# Fitting an antibody Fv to a Streptomyces cupin

The site on this Streptomyces cupin posed a mixed chemical problem. Its strands and loops set prolines, aliphatic side chains and a tryptophan beside charged residues and exposed backbone, so a binder had to cover nonpolar surface without leaving polar groups buried and unpaired. All structures and binding changes here were computed, not measured.

Target sequence: MFRLLRSTGTPSSPTGSRELCAWRGEIPAGTRAPAHTVNREEIFHLLSGELLITLEGTTHRVTAGDTVIINPGATLAVENPATEVAVSWVTTSRGLEATLADGTRVVPPWAN

Starting Fv: VH: EVTLKESGPALVKPTQTLTLTCTFSGFSMRKEKLRAGWIRQPPGKALEWLANIDWNDLKDYNPSLKNRLTISKDTSKNQVVLTMTNMDPVDTATYYCARIYELGFAVWGQGTMVTVSS VL: DIQMTQSPSSLSASVGDRVTITCLASEDVSFFLAWYQQKPGKAPKLLIYAISNLASGVPSRFSGSGSGTDYTLTISSLQPEDFATYYCQQTIVTSWTFGGGTKVEIK

Numbering ran sequentially along each chain, without an antibody scheme. In the starting model, the light chain lay across the target from Glu26 to Pro34 and from Thr104 to Trp110, while the heavy chain met target Arg32 and the stretch around Asp102. Each candidate was made from the running best and compared with it.

## 1. Heavy Y101P and light I51V

Together, heavy Y101P and light I51V gave a large predicted loss and were dropped. Heavy Tyr101 in CDR-H3 had rested against target Asp102, and light Ile51 in CDR-L2 against target Pro109 and Trp110. The candidate could not be placed reliably. Proline restricts the backbone and valine shortens a nonpolar side chain, so either could have contributed.

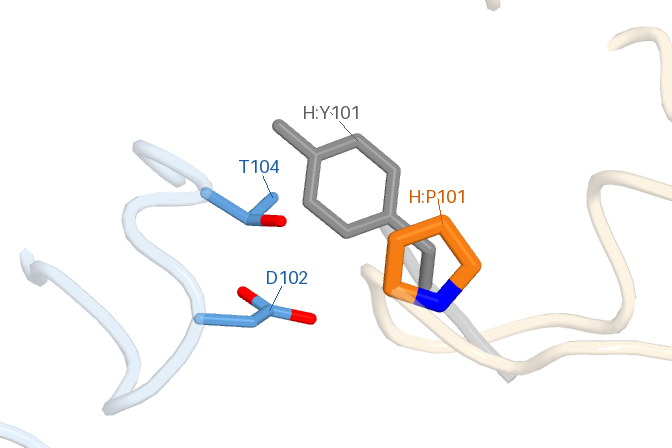
Heavy Y101P laid onto the earlier pose near target Asp102 and Thr104, with the old side chain gray, the new one orange and target residues blue. Dashes in these pictures mark polar contacts in a single prediction; the text goes by what most predictions agree on, which may be fewer bonds.

## 2. Light S30Q

Light S30Q improved predicted binding and became the running best. Serine at this CDR-L1 position had only grazed target Trp110, whereas glutamine hydrogen-bonded to the backbone of target Glu26. The longer side chain probably reached a partner that serine could not.

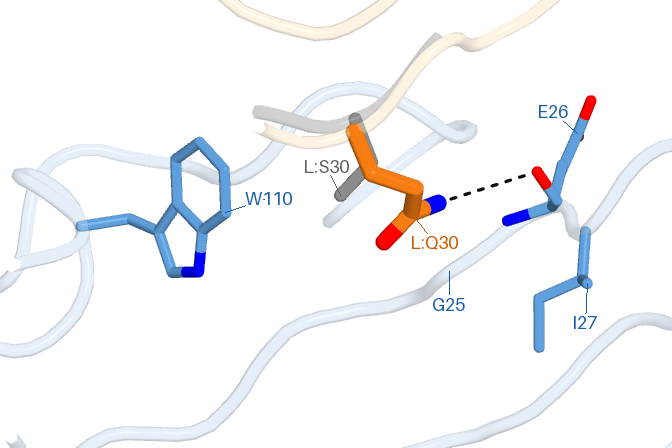
Light S30Q with target Gly25, Glu26, Ile27 and Trp110.

## 3. Light F31V

Light F31V was predicted to boost binding and was kept. In CDR-L1, phenylalanine had lain against target Val106 and Trp110; valine met Pro108 and Trp110. A compact, branched side chain may have fitted this nonpolar patch more easily than a ring.

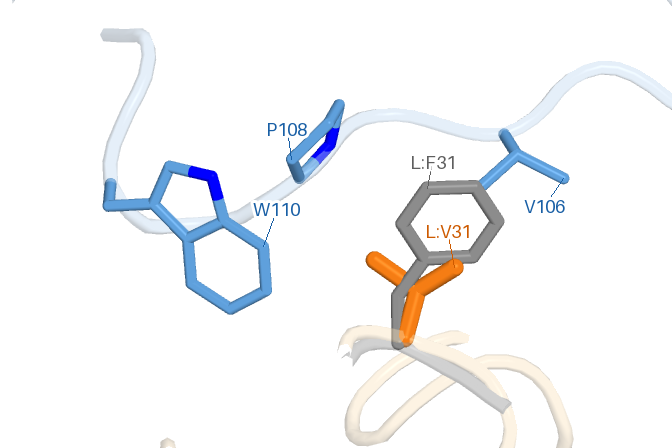
Light F31V with target Val106, Pro108 and Trp110.

## 4. Light A50R

With light A50R, the Fv was expected to be a much weaker binder, and alanine stayed. Its methyl group in CDR-L2 had touched target Val106. No dependable pose emerged for the arginine candidate, plausibly because a long, charged side chain did not suit that close nonpolar contact.

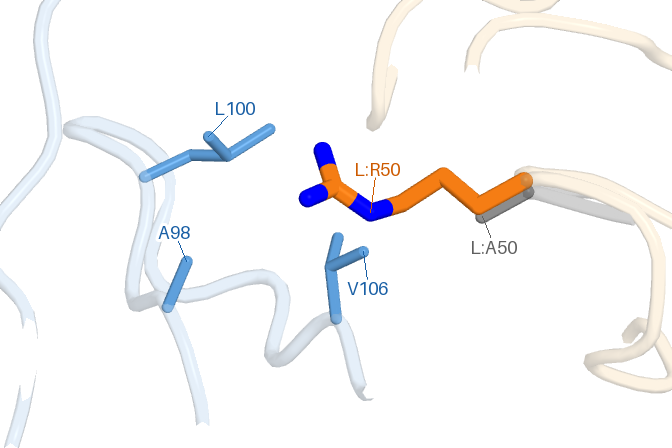
Light A50R laid onto the earlier pose near target Ala98, Leu100 and Val106.

## 5. Light Y49R

Predicted binding fell sharply with light Y49R, which was discarded. The framework tyrosine had leaned on target Thr104. Arginine kept that contact, hydrogen-bonded to it and formed a salt bridge with target Asp102, while light Asn53 bonded to the target Arg105 backbone.

However, heavy Tyr101 lost target Asp102, and heavy Glu102 shifted from target Thr104 to Leu100. The new polar bonds may not have repaid the missing ring and the disturbance to CDR-H3.

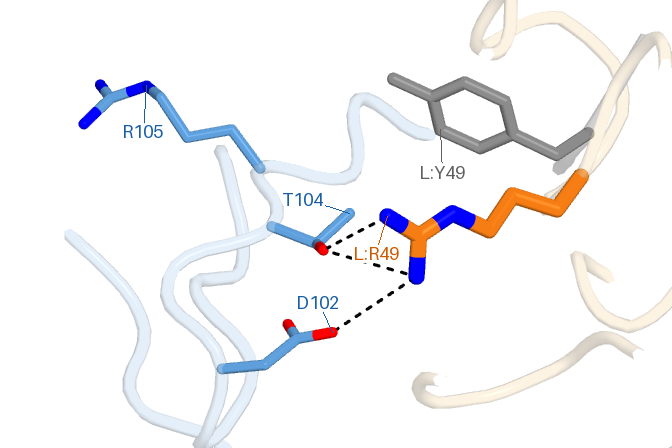
Light Y49R with target Asp102, Thr104 and Arg105.

## 6. Heavy L58F and light V93E

Heavy L58F with light V93E was predicted to diminish binding greatly, and neither was kept. Heavy Leu58 in CDR-H2 had contacted target Arg32, and light Val93 in CDR-L3 target Gly30. The new pose was uncertain, and the effects of added bulk and added charge could not be separated.

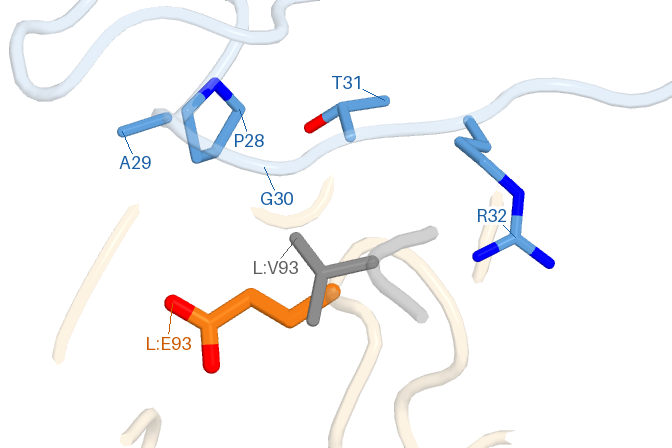
Light V93E with target Pro28 through Arg32.

## 7. Light T94S

Light T94S left predicted binding about unchanged, so the running best stood. The CDR-L3 threonine had made a backbone-to-backbone hydrogen bond with target Gly30 and rested on target Arg32; serine only brushed both. The contacts did not explain why this loosening was tolerated.

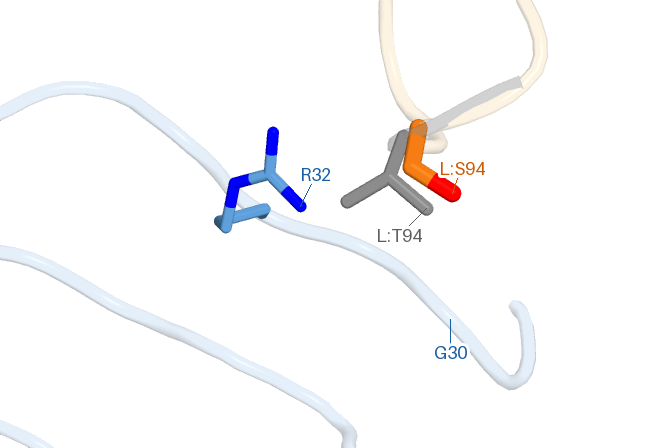
Light T94S with target Gly30 and Arg32.

## 8. Heavy E102G

Heavy E102G brought no clear predicted gain or loss and was not carried forward. The CDR-H3 glutamate's contact with target Thr104 gave way to a hydrogen bond from the glycine backbone to target Asp102. Heavy Tyr101 also bonded to that aspartate's backbone. The new bonds may have offset the lost side chain.

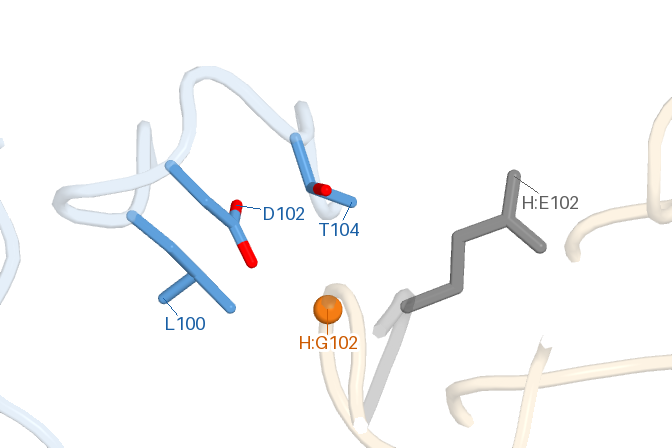
Heavy E102G with target Leu100, Asp102 and Thr104.

## 9. Heavy E102S

Heavy E102S gave a predicted gain and entered the running best. As with glycine, both its backbone and heavy Tyr101 hydrogen-bonded to target Asp102. Serine also preserved the contact with target Thr104 and hydrogen-bonded to it, suggesting that a small hydroxyl side chain combined the advantages of the other two residues.

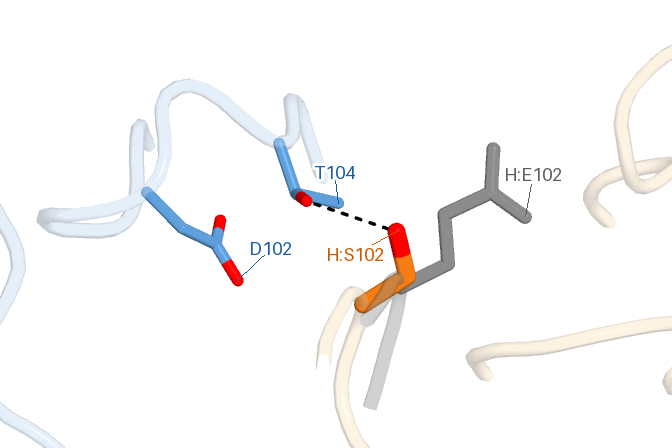
Heavy E102S with target Asp102 and Thr104.

## 10. Light V31F

The reversion light V31F greatly reduced predicted binding, so valine remained. In this background both residues touched target Val106, Pro108 and Trp110, and heavy Ser102 even gained a backbone hydrogen bond to target Thr104. These contacts did not account for the loss, although it agreed with the earlier preference for valine.

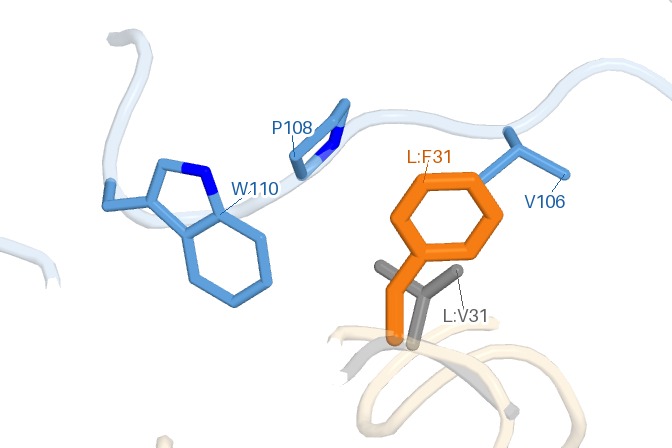
Light V31F with target Val106, Pro108 and Trp110.

## 11. Heavy L34F

Predicted binding was essentially unchanged by heavy L34F, and leucine was retained. Neither side chain at this CDR-H1 position made lasting contact with the target, which probably explained the indifference.

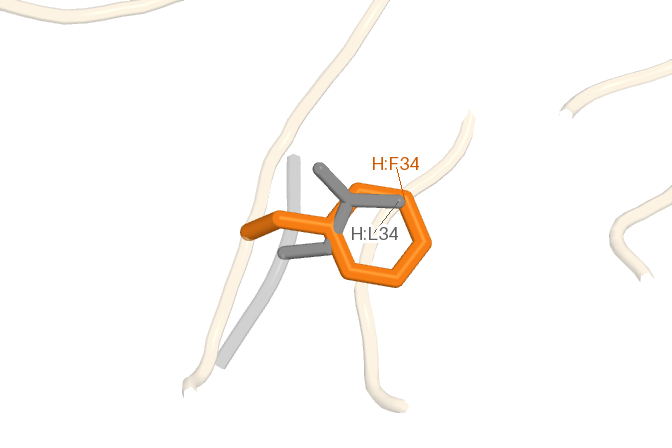
Heavy L34F, with no target residue close enough to draw.

## 12. Light V93Y

Light V93Y produced a large predicted loss and was set aside. Valine had sat against target Gly30, and the tyrosine candidate had no trustworthy pose. Its neighbours, light Ile92 and Thr94, bonded directly to the target backbone, so a large ring may have disrupted a close approach.

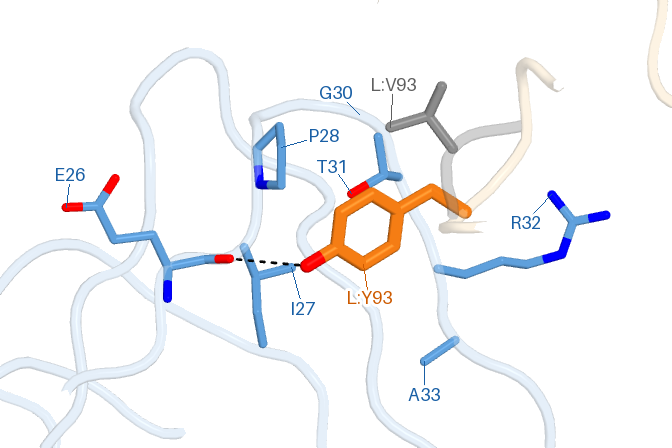
Light V93Y with target Glu26 through Pro28 and Gly30 through Ala33.

## 13. Heavy S102N and light Y49Q

The candidate carrying heavy S102N and light Y49Q was expected to be a far weaker binder and was dropped. Heavy Ser102 had hydrogen-bonded to target Asp102 and Thr104, and light Tyr49 had also touched Thr104. Both mutations thus altered partners of the same threonine, but the new pose was unresolved and neither could be singled out.

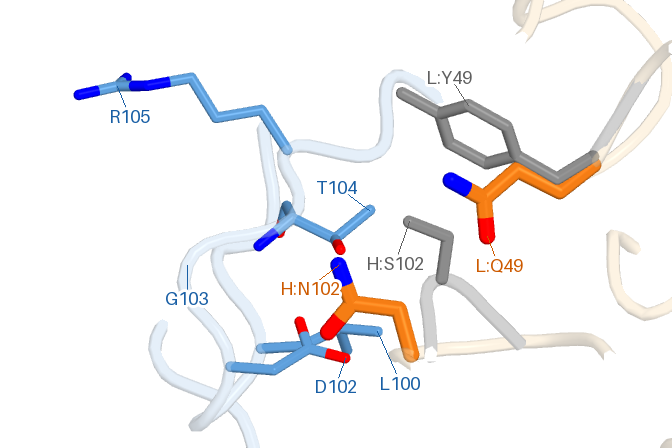
Heavy S102N and light Y49Q laid onto the earlier pose near target Leu100 and Asp102 through Arg105.

## 14. Light D28V

Light D28V was predicted to diminish binding and was not kept. The CDR-L1 aspartate had only skimmed target Glu26 and Pro28, while valine settled against Glu26. Covering a carboxylate with a nonpolar group may have been costly, or aspartate may have supported its own loop.

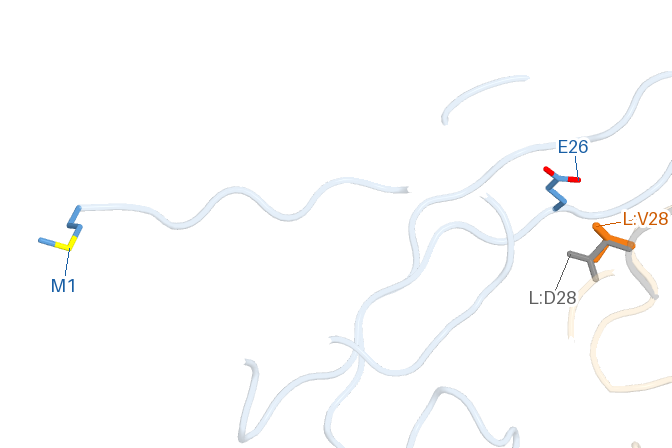
Light D28V with target Met1 and Glu26.

## 15. Light N53D

Light N53D led to a large predicted loss, leaving the running best in place. In CDR-L2, asparagine had made glancing contact with target Arg105, and aspartate was similarly loose against Arg105, Val106 and Val107. Light Val31 lost target Pro108. The new charge may have shifted the fit nearby, though the contacts explained little of so large an effect.

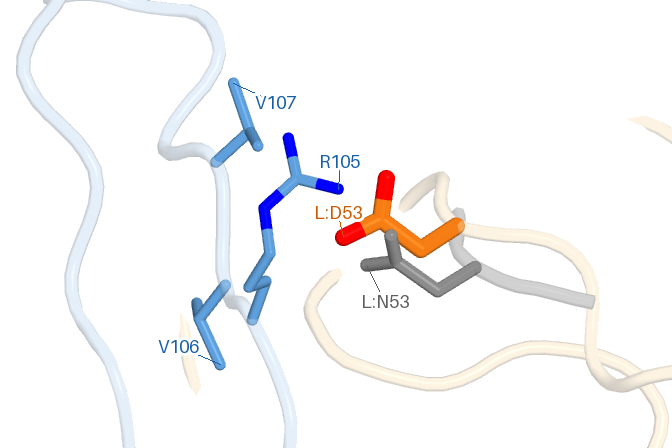
Light N53D with target Arg105, Val106 and Val107.

## 16. Light D28R

With light D28R, predicted binding was greatly reduced, and aspartate stayed. Arginine replaced faint contacts to target Glu26 and Pro28 with close contact and a salt bridge to Glu26, which did not explain the loss. Since valine also fared worse, aspartate may have mattered more for loop shape than for direct contact.

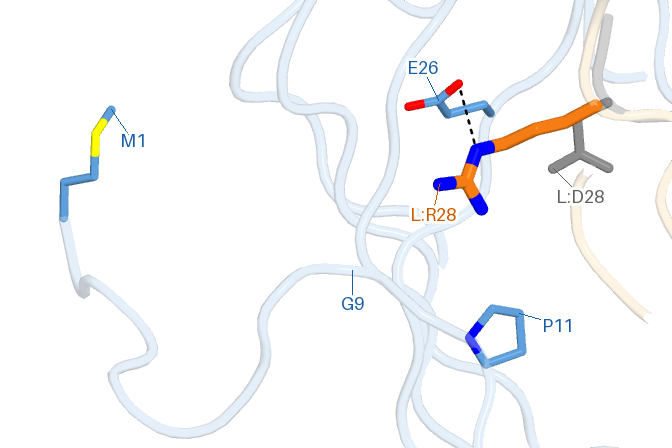
Light D28R with target Met1, Gly9, Pro11 and Glu26.

## 17. Light V29M and light Y49W

Combining light V29M and light Y49W was predicted to diminish binding severely, and both were discarded. Light position 29 had no steady target contact before or after. Tryptophan kept tyrosine's contact with target Thr104, but light Ala50 lost target Val106 and light Ile51 lost target Pro109. Either larger side chain might have displaced CDR-L2.

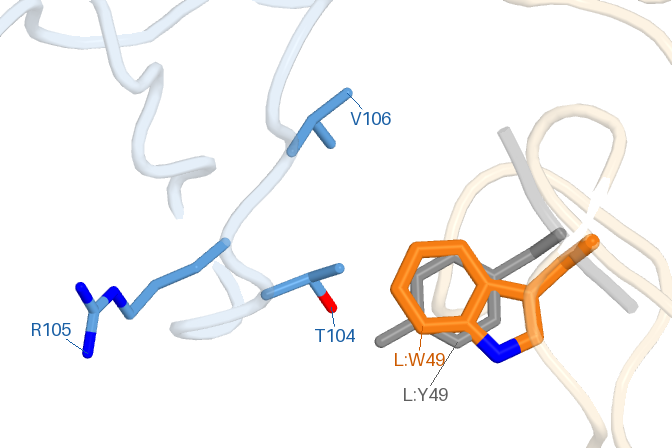
Light Y49W with target Thr104, Arg105 and Val106.

## 18. Heavy Y101K and light V93T

With heavy Y101K and light V93T, the Fv was expected to be a stronger binder, and both were kept. Lysine stayed against target Asp102 but lacked tyrosine's hydrogen bond to its backbone. Threonine, like the similarly sized valine, touched target Gly30, and heavy Ser102 gained a backbone hydrogen bond to target Thr104. Lysine's charge may have suited the aspartate, but no salt bridge was modelled and neither mutation was tested alone.

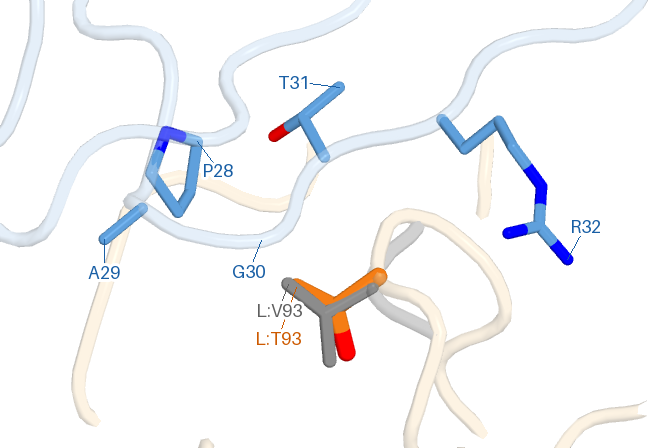
Light V93T with target Pro28 through Arg32.

## The final design

Candidate 18 was the overall best, with a large predicted gain over the start and a confidently modelled interface. It carried heavy Y101K and E102S, and light S30Q, F31V and V93T.

Final Fv: VH: EVTLKESGPALVKPTQTLTLTCTFSGFSMRKEKLRAGWIRQPPGKALEWLANIDWNDLKDYNPSLKNRLTISKDTSKNQVVLTMTNMDPVDTATYYCARIKSLGFAVWGQGTMVTVSS VL: DIQMTQSPSSLSASVGDRVTITCLASEDVQVFLAWYQQKPGKAPKLLIYAISNLASGVPSRFSGSGSGTDYTLTISSLQPEDFATYYCQQTITTSWTFGGGTKVEIK

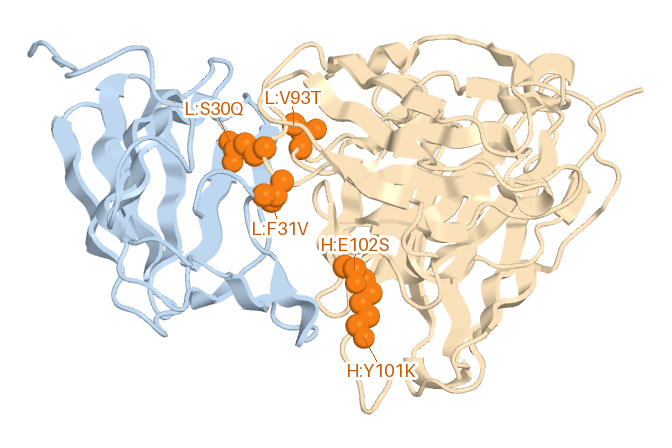
The whole final complex, with the target pale blue, the binder pale orange and side chains that differ from the start as orange spheres.

## What the predictions favored

Along target Glu26 to Pro34, the predictions favored backbone recognition: a glutamine at light 30 reaching Glu26, and main-chain hydrogen bonds from light Ile92 and Thr94, with a compact valine or threonine between them. Light Phe32 covered target Ala33 and Pro34, while heavy Leu58 and a salt bridge from heavy Asp60 held target Arg32.

The target's nonpolar patch from Val106 to Trp110 was best matched by aliphatic residues, namely light Val31, Ala50 and Ile51. Around target Asp102 and Thr104, the models favored a small hydrogen-bonding serine at heavy 102 and retention of light Tyr49, with lysine or tyrosine accommodated at heavy 101.

The predictions argued against phenylalanine at light 31, tyrosine at light 93, arginine at light 49 or 50, aspartate at light 53, and valine or arginine in place of light Asp28. A new salt bridge was a poor guide by itself, since both arginines that formed one brought large predicted losses.